Variants of a minibinder against an amine oxidase domain-containing protein

The target is an amine oxidase domain-containing protein, or possibly one domain of it.

Target sequence: MWERIDYKGFEIWVLPILAYGPPTPDTPYHYNGYVCRPGADLRHAGQRTQFYELGNVFDTEAKALDAAYHAGRDLVDKLIEKG

Starting binder sequence: SETLAEKKARKEIEKEYQEFVEKANKKTKEVVKEIDPEDKKKARKLRISRARFVIALIDLFFTYYDEADAEKFKKASEEALEEHEAALEKIKNQ

Here is the predicted structure of the unmutated complex.
């Protein structure tokens, strides 16, 4: 369901979302994700940064998760650069 | 530790979350039936609108489930659903 990786001292949490589209056997996925520091509580809005991409869809859950992990790592890199 | 009132509120939020997803699915399906099935651009926009709503609903769930505040969850979720429904009507009439 939710999956997590650790990257450069952050946690990246990702969830694939089955997209509603034309009724076909290949219904695509979107993703939703959050980045937080270790020990943060995702349920506190101030301790999470949400990310998603609505312009792209993915054929499988695995492809959506892979794209989500790449996006999460990019977000962490940007947060570190700013910080 | 969780109080009885908090436990009841969290169970209500769980139930309402599923009901909101169901409402959005039904409304989106109704609009899909009213558009040209070959109009892939409208179909994509409808899919994006539903996905945007579900993503927002997940964020609201995380916020208000912890606080055990079913009333705020319901109110915020109703506002998000209204935005989705308005977006569906706009797409339908393009």
């Amino acid at each position: 369901m939710w999956e997590r990786i650790d990257y450069k001292g952050f946690e990246i949490w990702v969830l694939p979302i089955l997209a509603y589209g034309p009724p076909t056997p290949d219904t695509p996925y979107h993703y939703n994700g959050y980045v937080c520091r270790p020990g943060a509580d995702l349920r506190h809005a101030g301790q999470r940064t949400q990310f998603y991409e609505l312009g792209n869809v993915f054929d499988t859950e695995a492809k959506a998760l892979d794209a989500a992990y790449h996006a999460g790592r990019d977000l962490v890199d940007k947060l570190i650069e700013k910080g | 530790s969780e109080t009885l009132a908090e436990k009841k509120a969290r169970k209500e939020i769980e139930k309402e979350y599923q009901e909101f997803v169901e409402k959005a699915n039904k409304k989106t399906k109704e609009v899909v039936k009213e558009i040209d099935p070959e109009d892939k651009k409208k179909a994509r926009k409808l899919r994006i609108s539903r996905a945007r709503f579900v993503i927002a609903l997940i964020d609201l769930f995380f916020t208000y489930y912890d606080e055990a505040d079913a009333e705020k969850f319901k109110k915020a979720s109703e506002e998000a659903l209204e935005e989705h429904e308005a977006a569906l009507e706009k797409i339908k009439n393009q």

Every structure and every effect on binding described here is a prediction model's presumably sensible guess, not a measurement.

Round 1 takes the starting binder as the template, the best design so far, and makes two changes in its second helix, V54N and I58R. The binder's Val54 rests on the target's Ile17, and its Ile58 lies against the target's Trp2, Leu15 and Ile17. The variant ranks far lower and cannot be placed on the target with confidence. Polar and charged groups probably suit this greasy patch poorly, although neither change can be blamed individually.

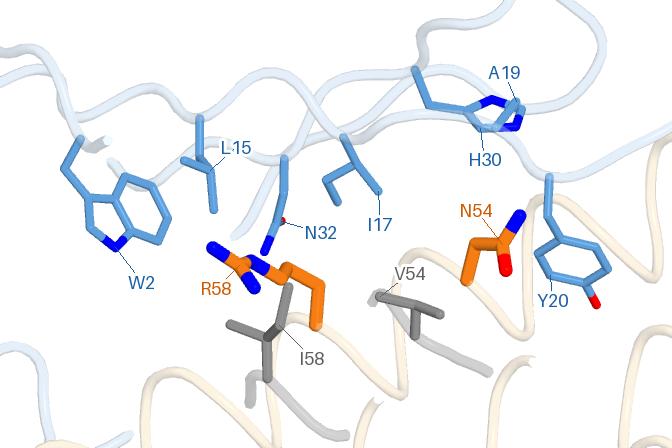
V54N and I58R near the target's Trp2, Leu15 and Ile17, with old side chains in gray, new ones in orange and target residues in blue. Dashes in these pictures mark polar contacts in a single prediction; the description keeps to bonds found in a majority of the models.

Round 2 tries D59Y in the same helix. The binder's Asp59 forms a hydrogen bond with the target's Tyr34, makes a salt bridge and a backbone hydrogen bond with Arg48, and leans on Gln50. The result is a predicted loss. No reliable complex emerges, but tyrosine is bulkier and uncharged, so it presumably cannot replace the pairing with arginine.

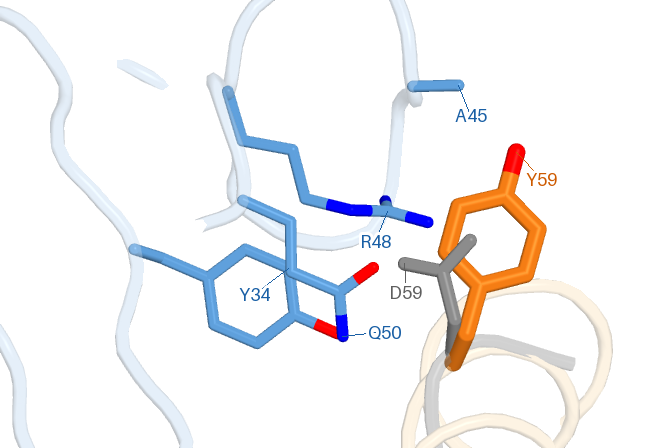
D59Y with the target's Tyr34, Ala45, Arg48 and Gln50.

In round 3, I55W replaces a binder isoleucine that sits among the target's Ile17, Asn32 and Tyr52. This design ranks far worse than the template, and its position on the target is uncertain. Tryptophan is also hydrophobic, so the likely trouble is fitting its large, rigid rings into the available space.

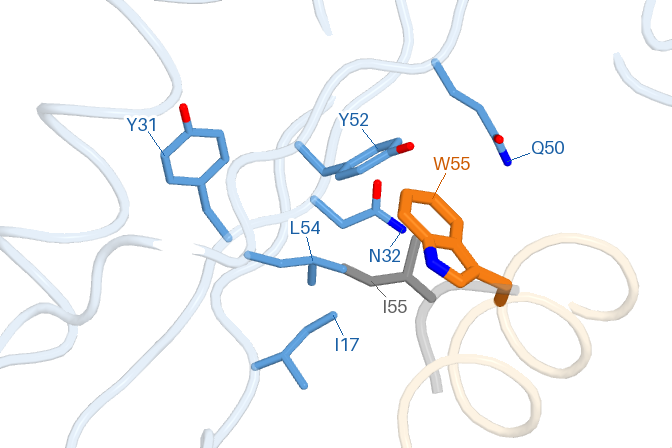
I55W amid the target's Ile17, Asn32, Gln50 and Tyr52.

Round 4 makes D59Q, at the binder aspartate that engages the target's Tyr34, Arg48 and Gln50. It underperforms in silico, with no dependable binding arrangement to inspect. Glutamine can still form hydrogen bonds, which suggests that polarity is not enough here and that charge or length matters.

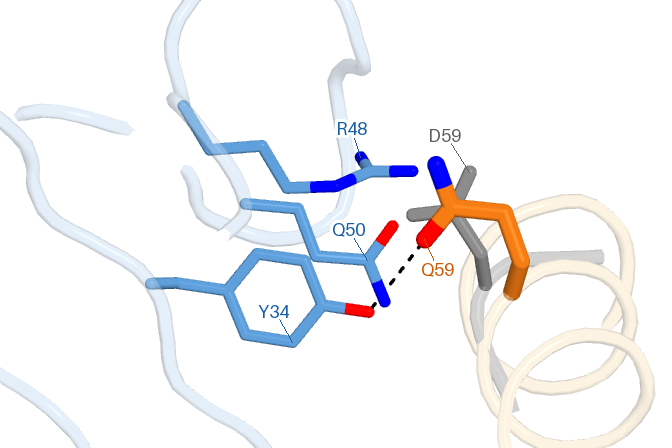
D59Q beside the target's Tyr34, Arg48 and Gln50.

Round 5 moves a turn along the helix with F62L. The binder's Phe62 touches the target's Trp2, Tyr34 and Arg43. The variant ranks higher and becomes the template. Leu62 stays against the target's Tyr34 and now meets Arg48 in place of Trp2 and Arg43. A smaller, more flexible hydrophobic side chain may settle more easily beside the residues that the binder's Asp59 holds.

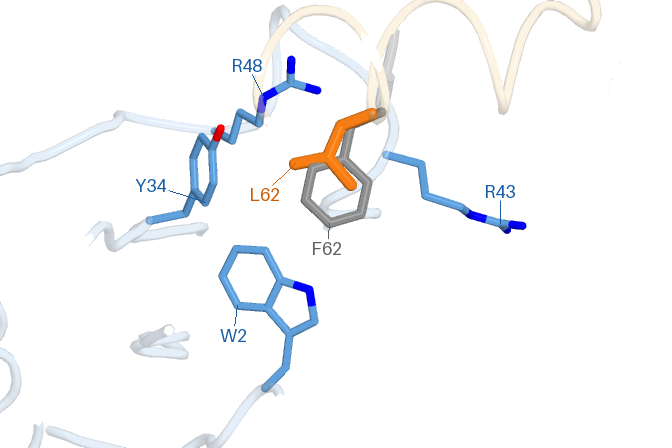
F62L with the target's Trp2, Tyr34, Arg43 and Arg48.

Round 6 tests V54I, adding a carbon to the binder valine that lies on the target's Ile17. The ranking is about level, so the template keeps valine. Ile54 touches the same target residue, and the extra carbon apparently fits without finding anything useful to do.

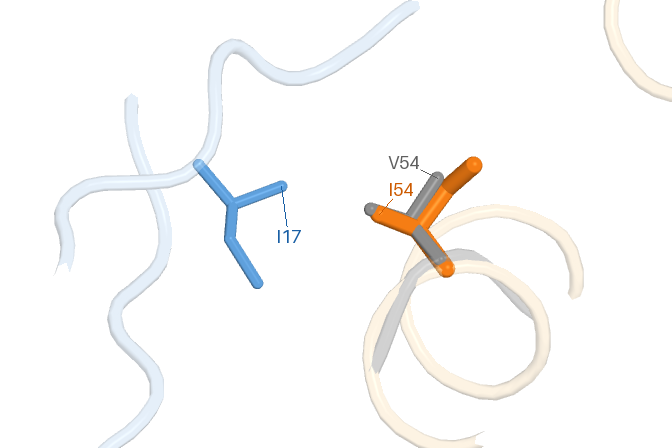
V54I next to the target's Ile17.

Round 7 combines I58V and L62Q. In the template, Ile58 covers the target's Trp2, Leu15 and Ile17, while Leu62 contacts the target's Tyr34 and Arg48. Together they bring a large predicted loss. Val58 keeps Trp2 and Leu15 but falls short of Ile17, and Gln62 keeps Tyr34 while trading Arg48 for the target's Leu42. Both changes remove hydrophobic surface, a plausible cause, though their shares cannot be separated.

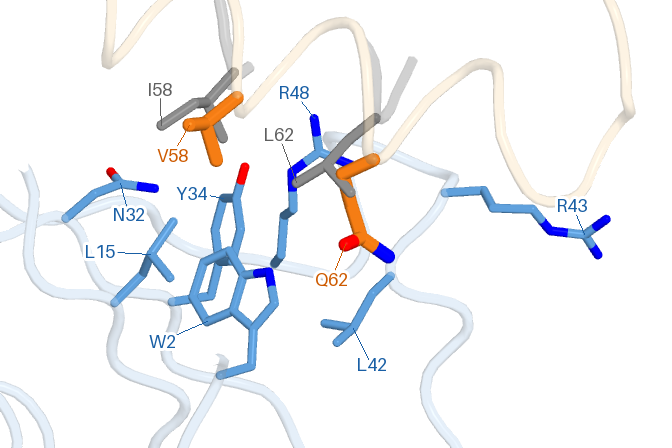
I58V and L62Q among the target's Trp2, Leu15, Tyr34, Leu42 and Arg48.

Round 8 pairs V54Y with I55Y. Both original binder residues touch the target's Ile17, and Ile55 also reaches its Asn32 and Tyr52. The design ranks far lower and yields no trustworthy complex. Adjacent aromatic rings may crowd the target's strands, in line with round 3, but the part played by V54Y is unknown.

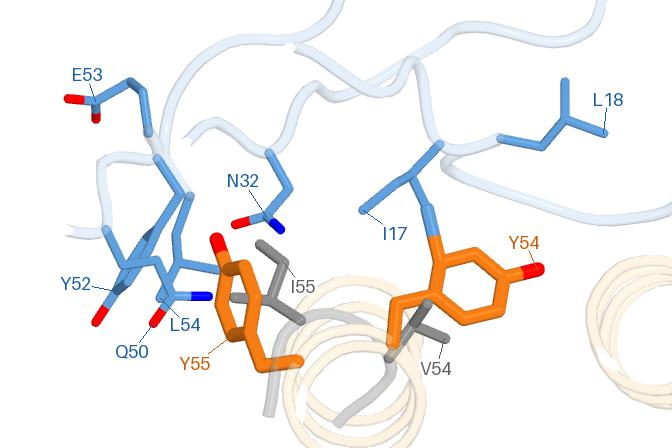
V54Y and I55Y facing the target's Ile17, Leu18, Asn32 and Tyr52.

In round 9, D66E lengthens a binder aspartate that lies against the target's Arg43. The ranking hardly moves, and the change is not kept. Glu66 holds that contact and adds a salt bridge to the same arginine. A charge pair at the edge of an interface may earn little, since water competes for both partners.

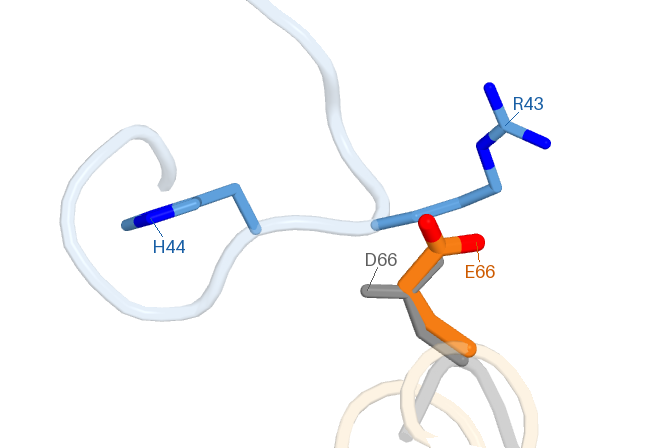
D66E with the target's Arg43 and His44.

Round 10 turns to the binder's first helix with T28Y, where Thr28 rests against the target's Tyr20. The variant ranks worse. Despite its size, Tyr28 only grazes Tyr20, so its ring probably cannot occupy the spot that the compact threonine fills.

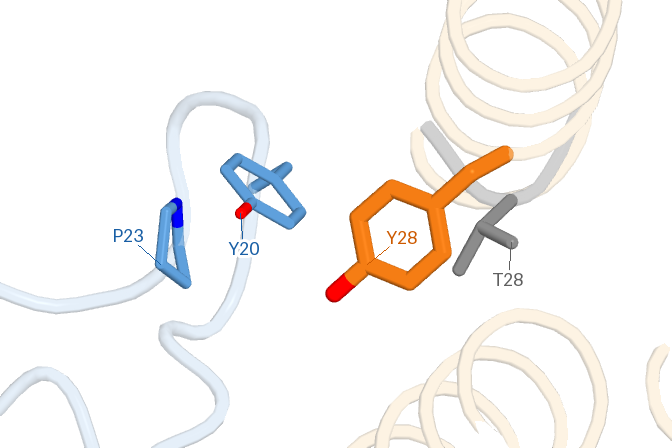
T28Y near the target's Tyr20 and Pro23.

Round 11 makes D59N. The template's Asp59 is hydrogen bonded to the target's Tyr34 and holds Arg48 through a salt bridge and a backbone hydrogen bond. This version ranks lower. Asn59 bonds to the target's Tyr34 and Gln50 but lets go of Arg48, as does the binder's Thr63. The binder's Ile58 also leaves the target's Ile17, while Ile55 picks up the target's Leu54. Asparagine is nearly the size of aspartate, so the missing negative charge is the likeliest explanation, and it fits the tyrosine and glutamine results too.

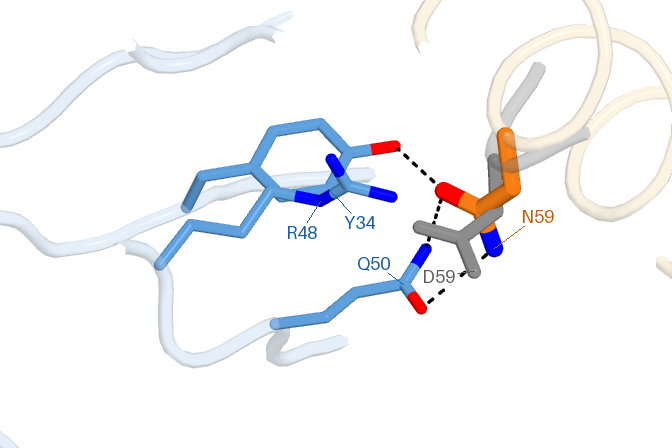
D59N alongside the target's Tyr34, Arg48 and Gln50.

Round 12 introduces A43E and R50F in the second helix. The binder's Ala43 has no consistent contact with the target, while its Arg50 bonds to the backbone of the target's Leu18 and lies on Tyr20. The pair outperforms the template in silico by a wide margin, and both changes are carried forward. Glu43 forms a hydrogen bond with the target's Tyr20, and Phe50 presses against Ala19 and Tyr20. Nearby, the binder's Asn25 bonds to the backbone of the target's Gly21, which the binder's Lys29 now touches as well. Further along, Leu62 gains the target's Trp2 and Ile58 loses the target's Ile17. A closer grip on the Tyr20 loop probably accounts for the gain, but neither change is tested alone.

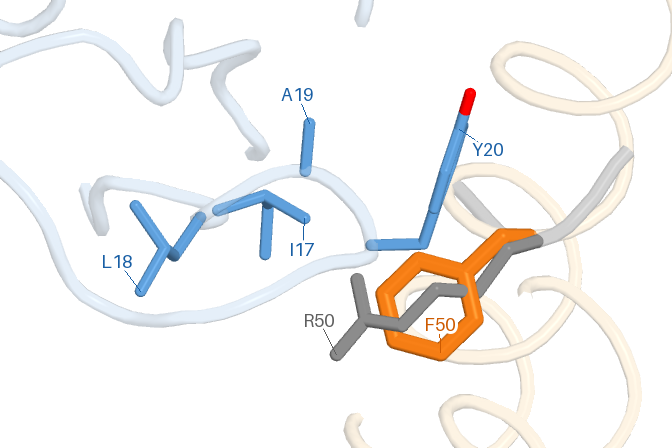
R50F with the target's Ile17, Leu18, Ala19 and Tyr20.

Round 13 applies R47I to this new template, whose Arg47 stretches across the target's Ala19, Tyr20 and Val57. The predicted loss is large. Ile47 touches the target's Tyr20 and Pro28 but misses Ala19 and Val57, and the binder's Leu62 comes away from Trp2. A short, branched side chain seems unable to supply arginine's combination of reach and a charged tip.

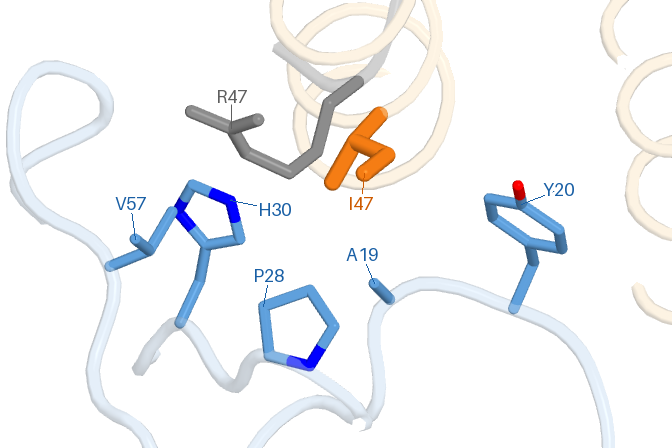
R47I among the target's Ala19, Tyr20, Pro28, His30 and Val57.

Round 14 tries R47Y, again replacing the binder arginine that spans the target's Ala19, Tyr20 and Val57. It ranks far worse. Tyr47 retains only Tyr20, and the binder's Asn25 and Lys29 give up contacts with that loop. The binder's Asp59 gains the target's Gln50, while its Asp66 comes near the target's like-charged Asp41. The stiff, neutral ring appears to substitute poorly for arginine and may disturb the first helix's hold.

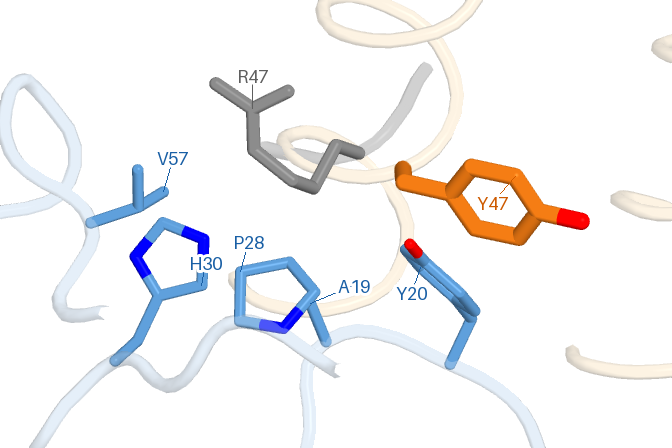
R47Y beside the target's Ala19, Tyr20, Pro28, His30 and Val57.

Round 15 tests R47M at the same site over the target's Ala19, Tyr20 and Val57. The variant underperforms heavily in silico. Yet Met47 preserves all those contacts and adds the target's Pro28. Elsewhere the picture is mixed, as the binder gains packing with the target's Pro22, Leu54 and Ile17 but loses contacts to Trp2 and Arg43 and a backbone hydrogen bond to Arg48. These contacts do not readily explain so large a drop. All three replacements lack arginine's charged, hydrogen-bonding tip, which may be what matters.

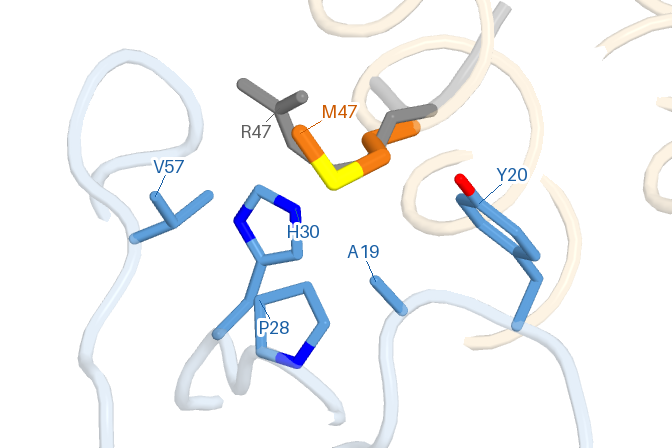
R47M with the target's Ala19, Tyr20, Pro28, His30 and Val57.

Round 16 makes K29I in the first helix, where the binder's Lys29 lies along the target's Tyr20 and Gly21. The design ranks better and takes over as the template. Ile29 touches only Gly21, so added contacts are not the explanation. Perhaps a compact nonpolar side chain is less costly to hold against the loop than a flexible, charged lysine.

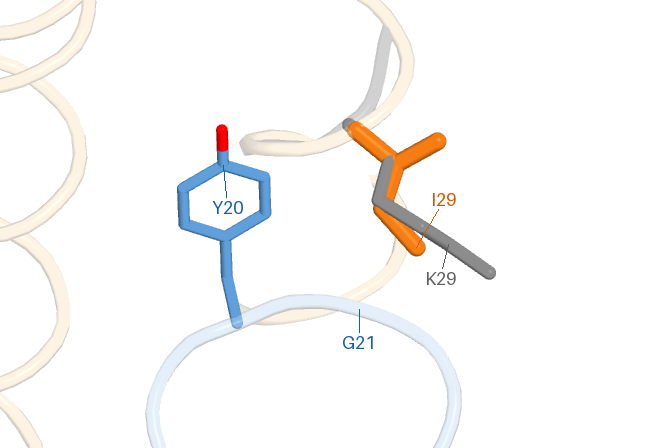
K29I next to the target's Tyr20 and Gly21.

Round 17 combines N25F and I55V. The binder's Asn25 touches the target's Tyr20 and bonds to the backbone of Gly21. Its Ile55 sits among the target's Ile17, Asn32 and Tyr52, with a backbone hydrogen bond to Gln50. The variant ranks far lower. Phe25 rests on Gly21 without the hydrogen bond, and Val55 loses Ile17 while keeping its other partners. The binder's Glu43 also parts from Tyr20, its Ile29 shifts from Gly21 to Tyr20, and its Ala51 meets the target's Leu54. Lost hydrogen bonds at the loop, thinner packing on the strands, or both could be responsible.

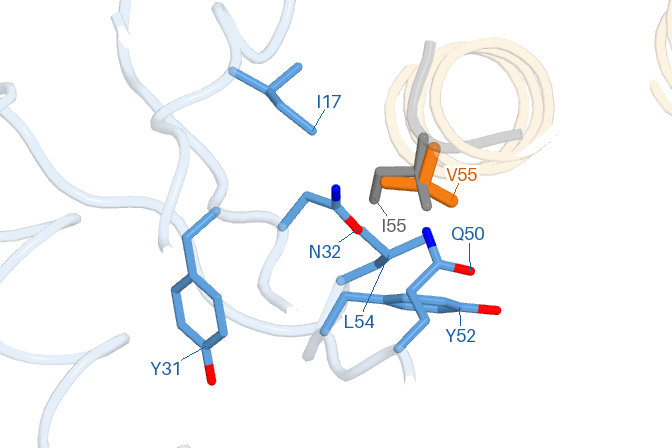
I55V amid the target's Ile17, Asn32, Gln50 and Tyr52.

The best design overall is the template from round 16. It carries K29I, A43E, R50F and F62L, ranks far higher than the start, and has a confidently predicted interface.

Final binder sequence: SETLAEKKARKEIEKEYQEFVEKANKKTIEVVKEIDPEDKKKERKLRISFARFVIALIDLFLTYYDEADAEKFKKASEEALEEHEAALEKIKNQ

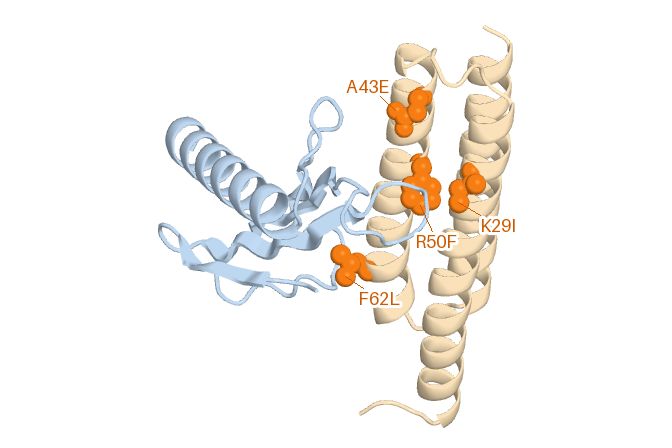
The whole final complex, with the target in pale blue, the binder in pale orange and the side chains that differ from the start as orange spheres.

The predictions favor a binder that lays medium-sized aliphatic side chains across the target's strands and their neighboring loops. The binder's Val54, Ile55 and Ile58 cover the area around the target's Trp2, Leu15, Ile17 and Tyr52. Isoleucine serves about equally at position 54, and leucine is preferred to phenylalanine at 62. Tryptophan at 55 is disfavored, as are the tested pairs of changes that make this face bulkier or more polar. Beside it, binder position 59 favors aspartate over every neutral replacement tried, probably to pair with the target's Arg48 while bonding to Tyr34. An added salt bridge from position 66 brings no clear predicted benefit.

Around the target's Ala19, Tyr20 and Gly21, the predictions favor Glu43 together with Phe50 on the binder, isoleucine over lysine at 29, and threonine over tyrosine at 28. The binder's Asn25 supplies a hydrogen bond to the loop's backbone, though its own worth is untested. Position 47 strongly favors arginine, which in the final model lies across this loop and hydrogen bonds to the target's His30. Neutral substitutes there are best avoided, even when they reproduce the packing.